Fitting a helical minibinder to FlgN

How can a small protein cover a long stretch of exposed hydrocarbon while also satisfying the charged groups scattered along it? That is the problem posed by this site on the flagellar export chaperone FlgN from Phycisphaerae bacterium, whose helices present leucines, valines and isoleucines among acidic, basic and polar side chains. The starting binder, 93 residues long, lays its second helix along this surface.

Target sequence: MTATENVIDALEEQVGCYQRLAKLAHIQHEHIQQSQTDALLEVLKSRQEVLEEIGRLEQTIAPVKRSWSGFVGTLEQPNRTRAEALVAEATQLLKEITDCDRDDVLVLQQRTLNLGKQINQATVARKINTKYAAAAYGSSQSRMDVQR

Starting binder: LEELRRAAEEENERSQRRIEELEALEGDEEETDDERADRKIEILQLRRIVPKSEIKLILVQQVQVEILEAKLNGRPELAEAIVERAAERVRRI

Structure prediction before any mutation:
Amino acid sequence: MTATENVIDALEEQVGCYQRLAKLAHIQHEHIQQSQTDALLEVLKSRQEVLEEIGRLEQTIAPVKRSWSGFVGTLEQPNRTRAEALVAEATQLLKEITDCDRDDVLVLQQRTLNLGKQINQATVARKINTKYAAAAYGSSQSRMDVQR
Amino acid sequence: LEELRRAAEEENERSQRRIEELEALEGDEEETDDERADRKIEILQLRRIVPKSEIKLILVQQVQVEILEAKLNGRPELAEAIVERAAERVRRI
């Protein structure tokens, strides 16, 4: 297998990995929407493993990236068109993954804000109830008088 | 976890800003075919970095949700275990 074929094959494998990442990002989105915490953590672990595989494949591609236009310029047409298409597809898949992830970060941030409000409201309600309970005991005669 | 969140956000913002600068050159008639090819591979490399940052942010935000849920449910003692587990996972990313 030639060095050129090795680079194109590695790019094809990376695109396959990005396709898997995109599927995992959509599964991640579903788990976040449904508050399925354990399933979400498993998806994140799976995504990290796929990113590690992408990194291993990058070792084959990285040498030609230092002069990418030179590498592409040496390719005969089916391979040049293929290499350019693979870069374009990987780029689009990564954009899709990023857009999904940004939406998910925003959902989780909103939940954090909502939980903070719920915690503060519970704290304030307990303080108000304690204050009213103390006042009610200080005027317990009026409550007993209004017994039904 | 706040330092991890800030670092991930800064990395993501730097990469995204650079991507936007490179994408703004799309359609420039002065750009050679060689320059266009090199620009597109640089965009790809930057976009490969962004998902790592987003995974870190999602993990950190999910951990914060879990900590606040534990507090709301009267189990604030779970926070340390939640943080320790998350710190291990975020470092590996």

All structures and binding effects described here come from computation, not measurement. Each variant is made from the template, the best design so far, and compared with it. Target residues are always marked as such; all others are the binder's.

1. Before Glu54 to Gln and Lys71 to Arg go on an order sheet, do they hurt binding? Result: No, they are predicted to be essentially neutral. Gln54 keeps the glutamate's contact with target Asp101 and adds target Thr98, while Arg71 only grazes target Ile119, where the lysine rested. The backbone of Arg92 loses its hydrogen bond to target Gln48. Removing a charge beside an aspartate sounds helpful, but the pair brings no net gain, and the starting design remains the template.

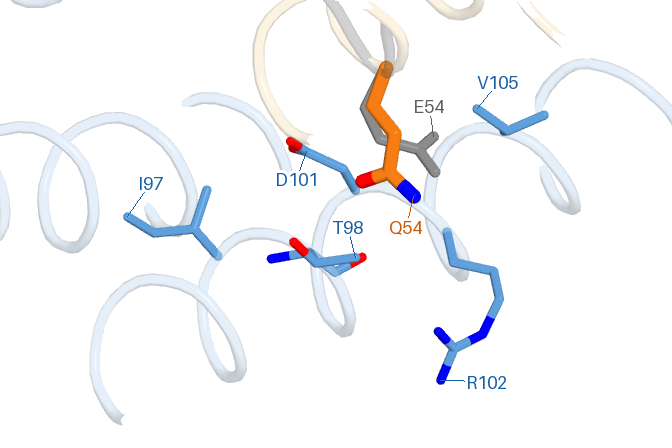
Glu54 to Gln near target Thr98, Asp101 and Arg102, with the old side chain gray, the new one orange and target residues blue. The close-ups each come from a single predicted structure, whose polar contacts are dashed; the text follows the consensus of the predictions, so the two can differ.

2. Lys52 to Ala with Leu72 to Arg: good idea or bad idea? Result: Neither, really; predicted binding holds steady. Position 52 just brushes target Leu51 with either side chain. Arg72 preserves the leucine's contacts with target Gln118 and Ile119, reaches target Leu115 and hydrogen-bonds to target Gln118, while the Arg92 bond is again lost. Arginine's long aliphatic stem can apparently stand in for leucine here. The template stays.

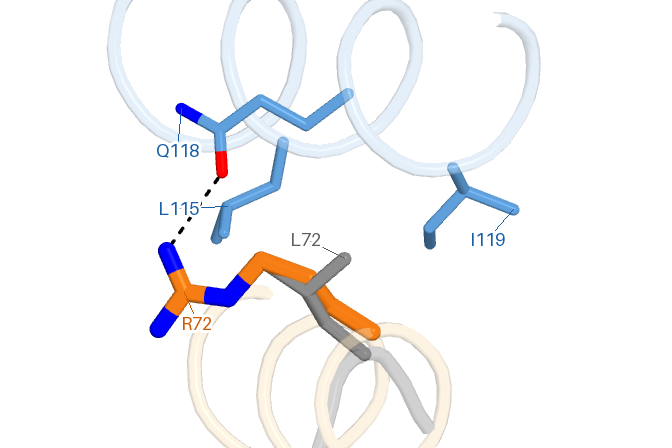
Leu72 to Arg beside target Leu115, Gln118 and Ile119.

3. What do Arg48 to Pro and Glu54 to Gln do to affinity? Result: Predicted affinity decreases. Arg48 lay against target Tyr18 and Glu58; proline gives up both and touches target Leu94 instead. Gln54 hydrogen-bonds to the backbone of target Thr98, but contacts from Asp38 to target Ser69 and from Arg47 to target Lys95 are lost. Since variant 1 tolerates Gln54, suspicion falls on the proline, which has no amide hydrogen to offer the helix.

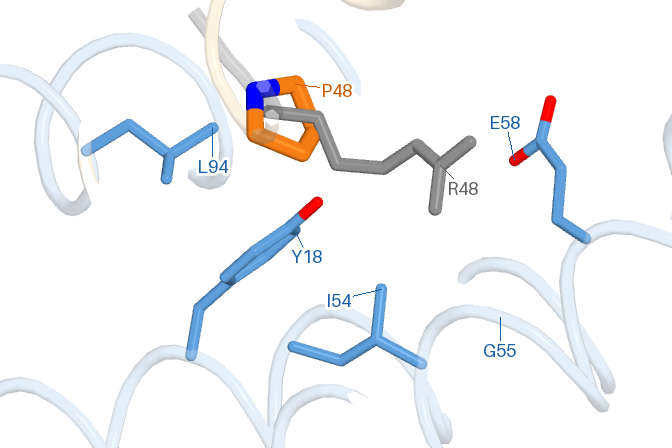
Arg48 to Pro near target Tyr18, Glu58 and Leu94.

4. Do Asp38 to Trp, Glu66 to His and Arg85 to Ile add up to a gain in affinity? Result: No, they reduce predicted affinity. Asp38 hydrogen-bonded to both the side chain and backbone of target Ser69, Glu66 touched target Thr37, and Arg85, in the third helix, skimmed target Leu41. None of the replacements holds a lasting contact, and Val65 meeting target Leu115 does not compensate. The lost hydrogen bonds are a plausible cause, though not an isolated one.

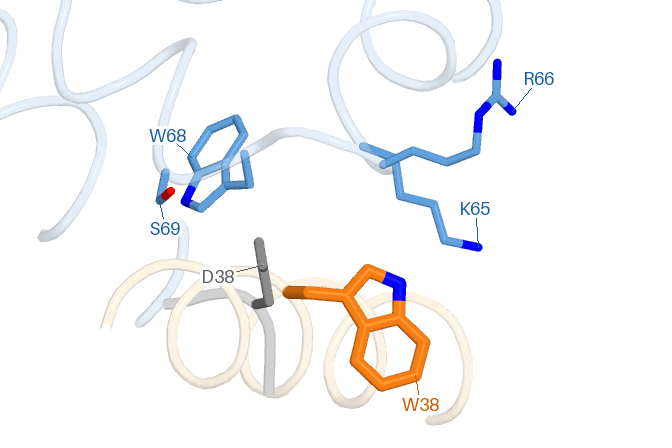
Asp38 to Trp near target Lys65, Trp68 and Ser69.

5. Would ordering Ala37 to Phe with Leu68 to Val cost us anything? Result: Yes, predicted binding suffers. Phe37 trades target Ser69 for target Trp68, Val72, Arg80 and Glu84. The shorter Val68 keeps target Leu115 and Ile119 but lets go of target Thr112. Val65 picks up target Leu108 and Arg111, while Ile58 loses target Val105. A bulky ring may shift the helix, and valine is a poorer helix former than leucine, so either mutation could be responsible.

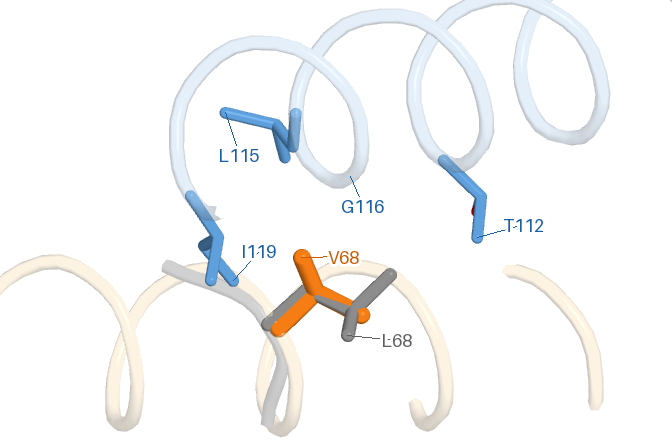
Leu68 to Val beside target Thr112, Leu115 and Ile119.

6. Is it a good idea to combine Leu44 to Pro with Leu68 to Met? Result: Bad idea; predicted binding drops sharply. Leu44 sat against target Val87 and Ala90, whereas proline makes only glancing contact with target Val87, Thr91 and Leu94. Asp38 also loses its close fit against target Ser69. Met68 retains the leucine's partners, target Thr112, Leu115 and Ile119, so the likelier cause is a proline that both removes hydrophobic bulk and strains the helix.

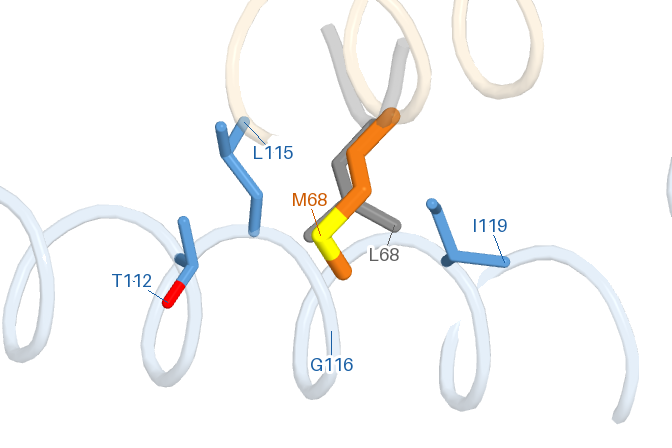
Leu68 to Met beside target Thr112, Leu115 and Ile119.

7. How does affinity respond to Asp34 to Asn, Leu44 to Trp and Leu59 to Ile? Result: There is no discernible predicted effect. Asn34 still touches target Ser69. Trp44 keeps target Val87 and Ala90 and extends to target Leu11, Tyr18 and Lys65, while Ile59 loosens its hold on target Leu44. There seems to be room for a large ring at position 44, although gains and losses may cancel. The template is unchanged.

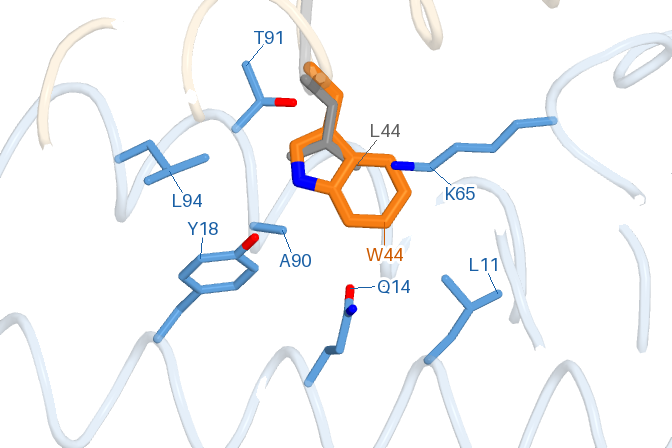
Leu44 to Trp among target Leu11, Tyr18, Lys65 and Ala90.

8. Is Glu54 to Gln, joined by Ala86 to Val and Ala87 to Val, an affinity-raising combination? Result: No, predicted affinity is about unchanged. Gln54 again touches target Asp101 and bonds to the backbone of target Thr98. In the third helix, where neither alanine engaged the target, Val86 lightly meets target Leu41 and Val87 finds no partner. Glu66 gains a hydrogen bond to target Thr37 as Arg92 loses its own. These mutations are not kept.

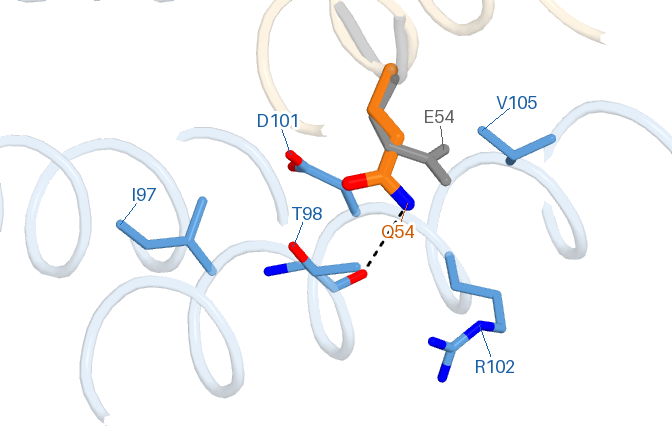
Glu54 to Gln near target Thr98, Asp101 and Arg102.

9. Suppose Arg48 to Tyr, Lys52 to Asn and Arg92 to Lys go on order: is binding harmed? Result: Yes, it is predicted to weaken. Tyr48 keeps target Tyr18 but exchanges target Glu58 for target Ile54. Asn52 remains marginal at target Leu51, and Lys92 lacks the backbone bond to target Gln48. That bond also disappears in neutral variants, so it is a weak explanation. Losing a positive charge near the glutamate may matter in this template, but the cause is unresolved.

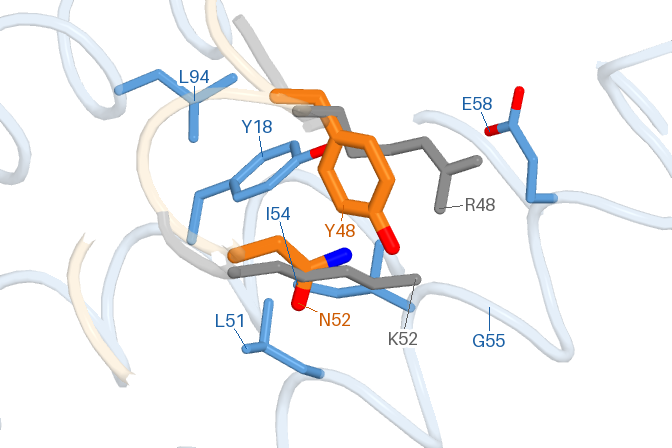
Arg48 to Tyr and Lys52 to Asn near target Tyr18, Leu51, Ile54 and Glu58.

10. What about Gln45 to Tyr with Glu54 to Pro, good or bad? Result: Bad; predicted binding falls steeply. Locally little changes, with Tyr45 still against target Lys65 and Pro54 against target Asp101. Farther off, Asp38 loosens from target Ser69, Arg48 leaves target Glu58, and Arg92 loses its bond. Such scattered losses suggest a helix distorted by proline, though the tyrosine may contribute.

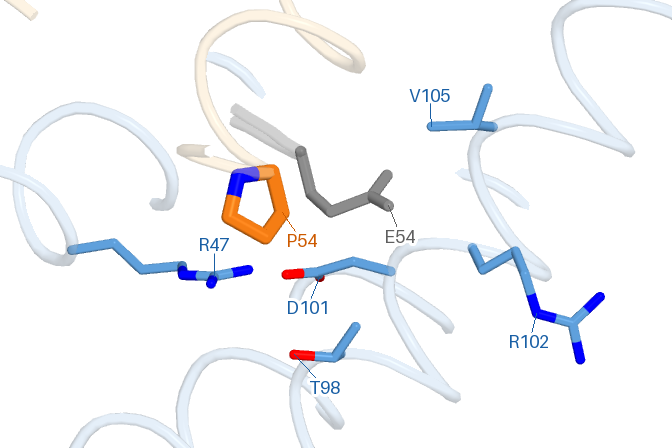
Glu54 to Pro near target Thr98, Asp101 and Arg102.

11. What is the effect of Asp38 to Ser together with Glu69 to Leu? Result: Affinity is predicted to decrease. The binder settles into a different pose, with Ser38 detached from target Ser69 and Leu69 against target Leu40 and Leu41, whereas the glutamate touched target Leu115. Serine may be too short to replace the aspartate's hydrogen bonds, or the new leucine may draw the binder toward another hydrophobic patch.

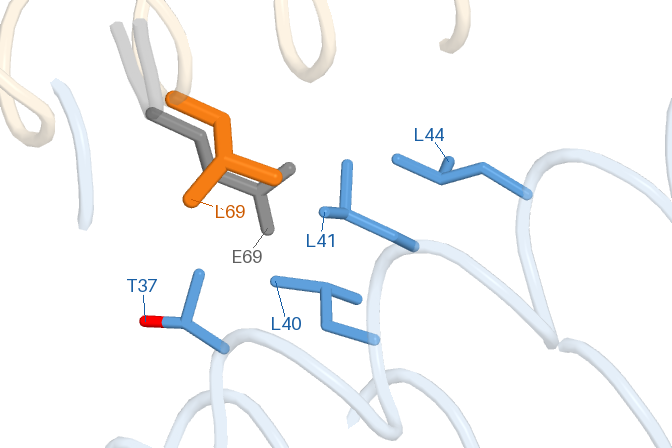
Glu69 to Leu near target Leu40 and Leu41, with the old binder laid onto the new pose.

12. Do Ile55 to Trp and Leu68 to Met gain affinity? Result: No, modelled affinity is reduced. Trp55 leaves the isoleucine's partner, target Arg47, for target Leu44 and Gln48, and Arg92 loses its bond to that glutamine. Met68 once more preserves the leucine's contacts. The indole may be too bulky here, but methionine appears only in variants that fare worse and cannot be cleared.

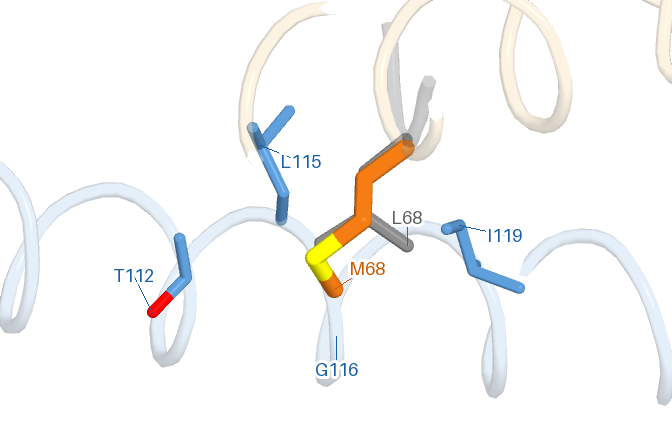
Leu68 to Met beside target Thr112, Leu115 and Ile119.

13. If we order Gln45 to Glu, Pro51 to Leu and Glu54 to Asp, does binding pay a price? Result: No, they are predicted to help. Glu45 turns a simple contact with target Lys65 into a salt bridge, and Asp54 forms one with target Arg102, although the two sit near the like charges of target Glu58 and Asp101, respectively. Leu51 keeps target Leu94, adds target Leu51 and removes a proline from the helix. Charge pairing, hydrophobic burial and a more regular helix could all contribute. This variant becomes the template.

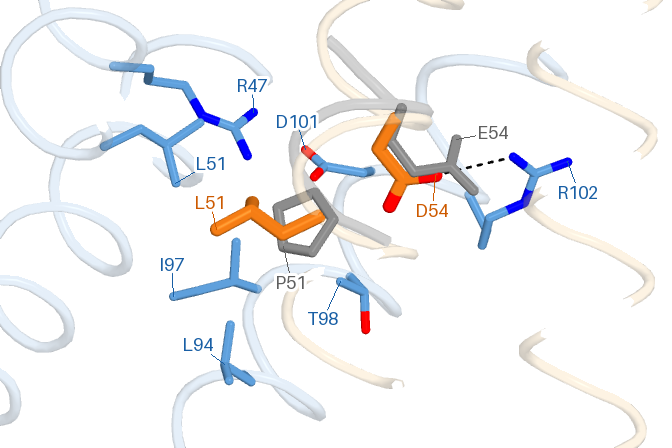
Pro51 to Leu and Glu54 to Asp near target Leu51, Leu94, Asp101 and Arg102.

14. Arg48 to Tyr, Leu51 to Gln and Arg92 to Leu: wise or unwise? Result: Neither; computed binding stays about level. In this template Arg48 hydrogen-bonds to target Tyr18 and pairs with target Glu58, but lies near the positive target Lys65. Tyr48 instead rests against target Tyr18, Leu51 and Ile54. Gln51 keeps the leucine's partners. Leu92 loses a faint contact with target Gln48, while Arg91 bonds to that residue and forms a salt bridge with target Glu52, perhaps compensating. Neither Arg48 nor Leu51 looks indispensable, but the template stays.

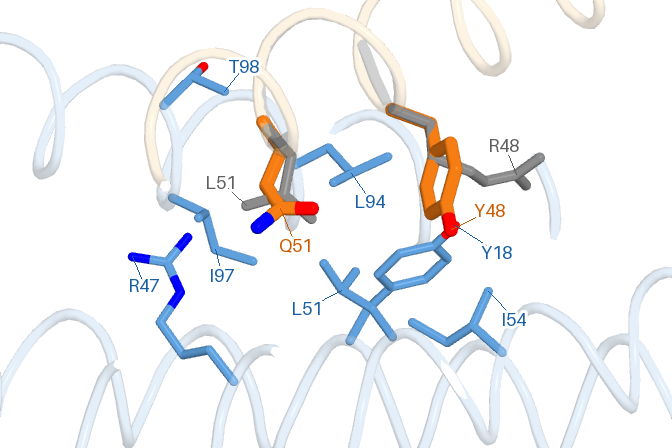
Leu51 to Gln and Arg48 to Tyr near target Tyr18, Leu51, Ile54 and Leu94.

15. How do Asp38 to Asn and Gln64 to His affect affinity? Result: No discernible change is predicted. Asn38 fits less snugly but preserves the hydrogen bonds to the side chain and backbone of target Ser69, and His64 touches target Thr112 as glutamine did. Set beside Trp38 and Ser38, this suggests that reach and hydrogen bonding matter more here than charge. Neither mutation is carried forward.

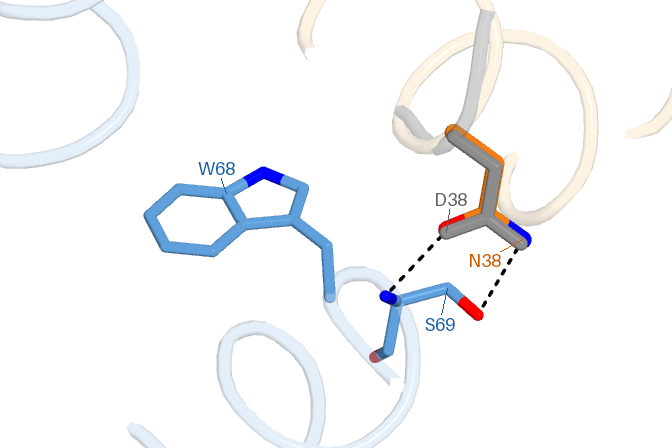
Asp38 to Asn beside target Trp68 and Ser69.

16. Are Val63 to Ala and Ala70 to Leu gain-of-affinity mutations? Result: Yes, predicted affinity improves. Neither position holds a steady target contact before or after, though Arg89 in the third helix gains a hydrogen bond to the backbone of target Leu41. Direct contacts at the mutated sites do not explain the gain; a more stable helix or better seating of the binder's helices is only a guess. Both mutations are kept.

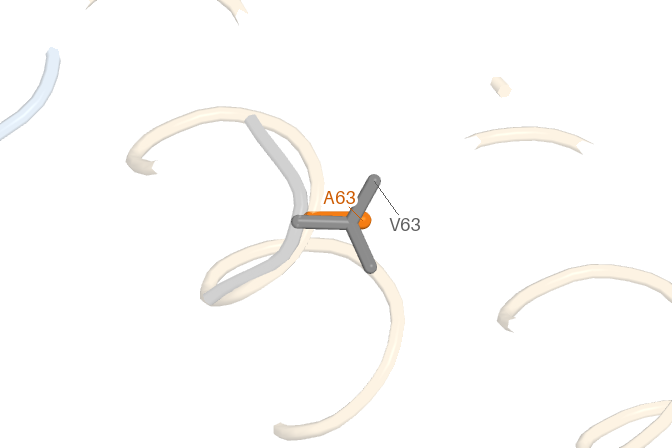
Val63 to Ala, with no target residue close enough to be drawn.

Variant 16 is the best design overall, carrying Gln45 to Glu, Pro51 to Leu, Glu54 to Asp, Val63 to Ala and Ala70 to Leu. It is predicted to bind far better than the start, with a confidently modelled interface.

Final binder: LEELRRAAEEENERSQRRIEELEALEGDEEETDDERADRKIEILELRRIVLKSDIKLILVQQAQVEILELKLNGRPELAEAIVERAAERVRRI

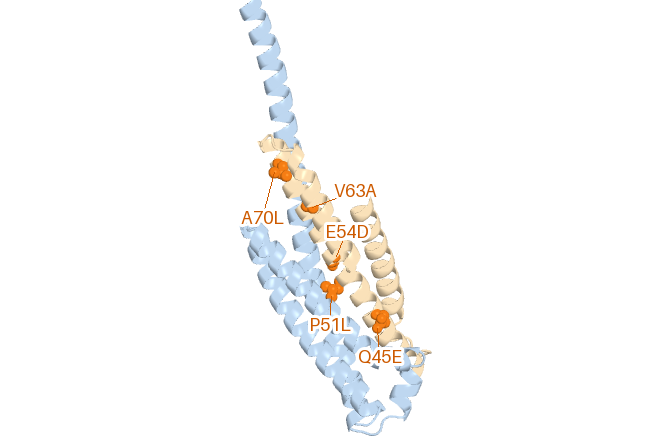
The final complex, with the target pale blue, the binder pale orange and side chains that differ from the start as orange spheres.

So what does this target want? The predictions favor a long, proline-free helix with a hydrophobic stripe: Ile41 and Leu44 against target Val87, Leu51 against target Leu51 and Leu94, Ile55 and Ile58 across the middle, and Leu68 against target Thr112, Leu115 and Ile119. There is some latitude, since Trp44, Gln51 and Arg72 each appear in neutral variants.

They also favor matched polar partners: aspartate or asparagine at 38 for target Ser69, and acids at 45 and 54 for target Lys65 and Arg102, although those acids are tested only together with Leu51. Arg48 pairs with target Glu58, with tyrosine an alternative that depends on its context. In the final model, Glu9 and Arg92 add salt bridges to target Arg102 and Glu52, and residues away from the interface, at 63 and 70, deserve attention too.

Above all, the predictions argue against proline at 44, 48 or 54. With less certainty, because the mutations come in groups, they disfavor losing the hydrogen bonds at 38, large rings at 37 or 55, leucine at 69, and replacing Leu68 with valine or methionine.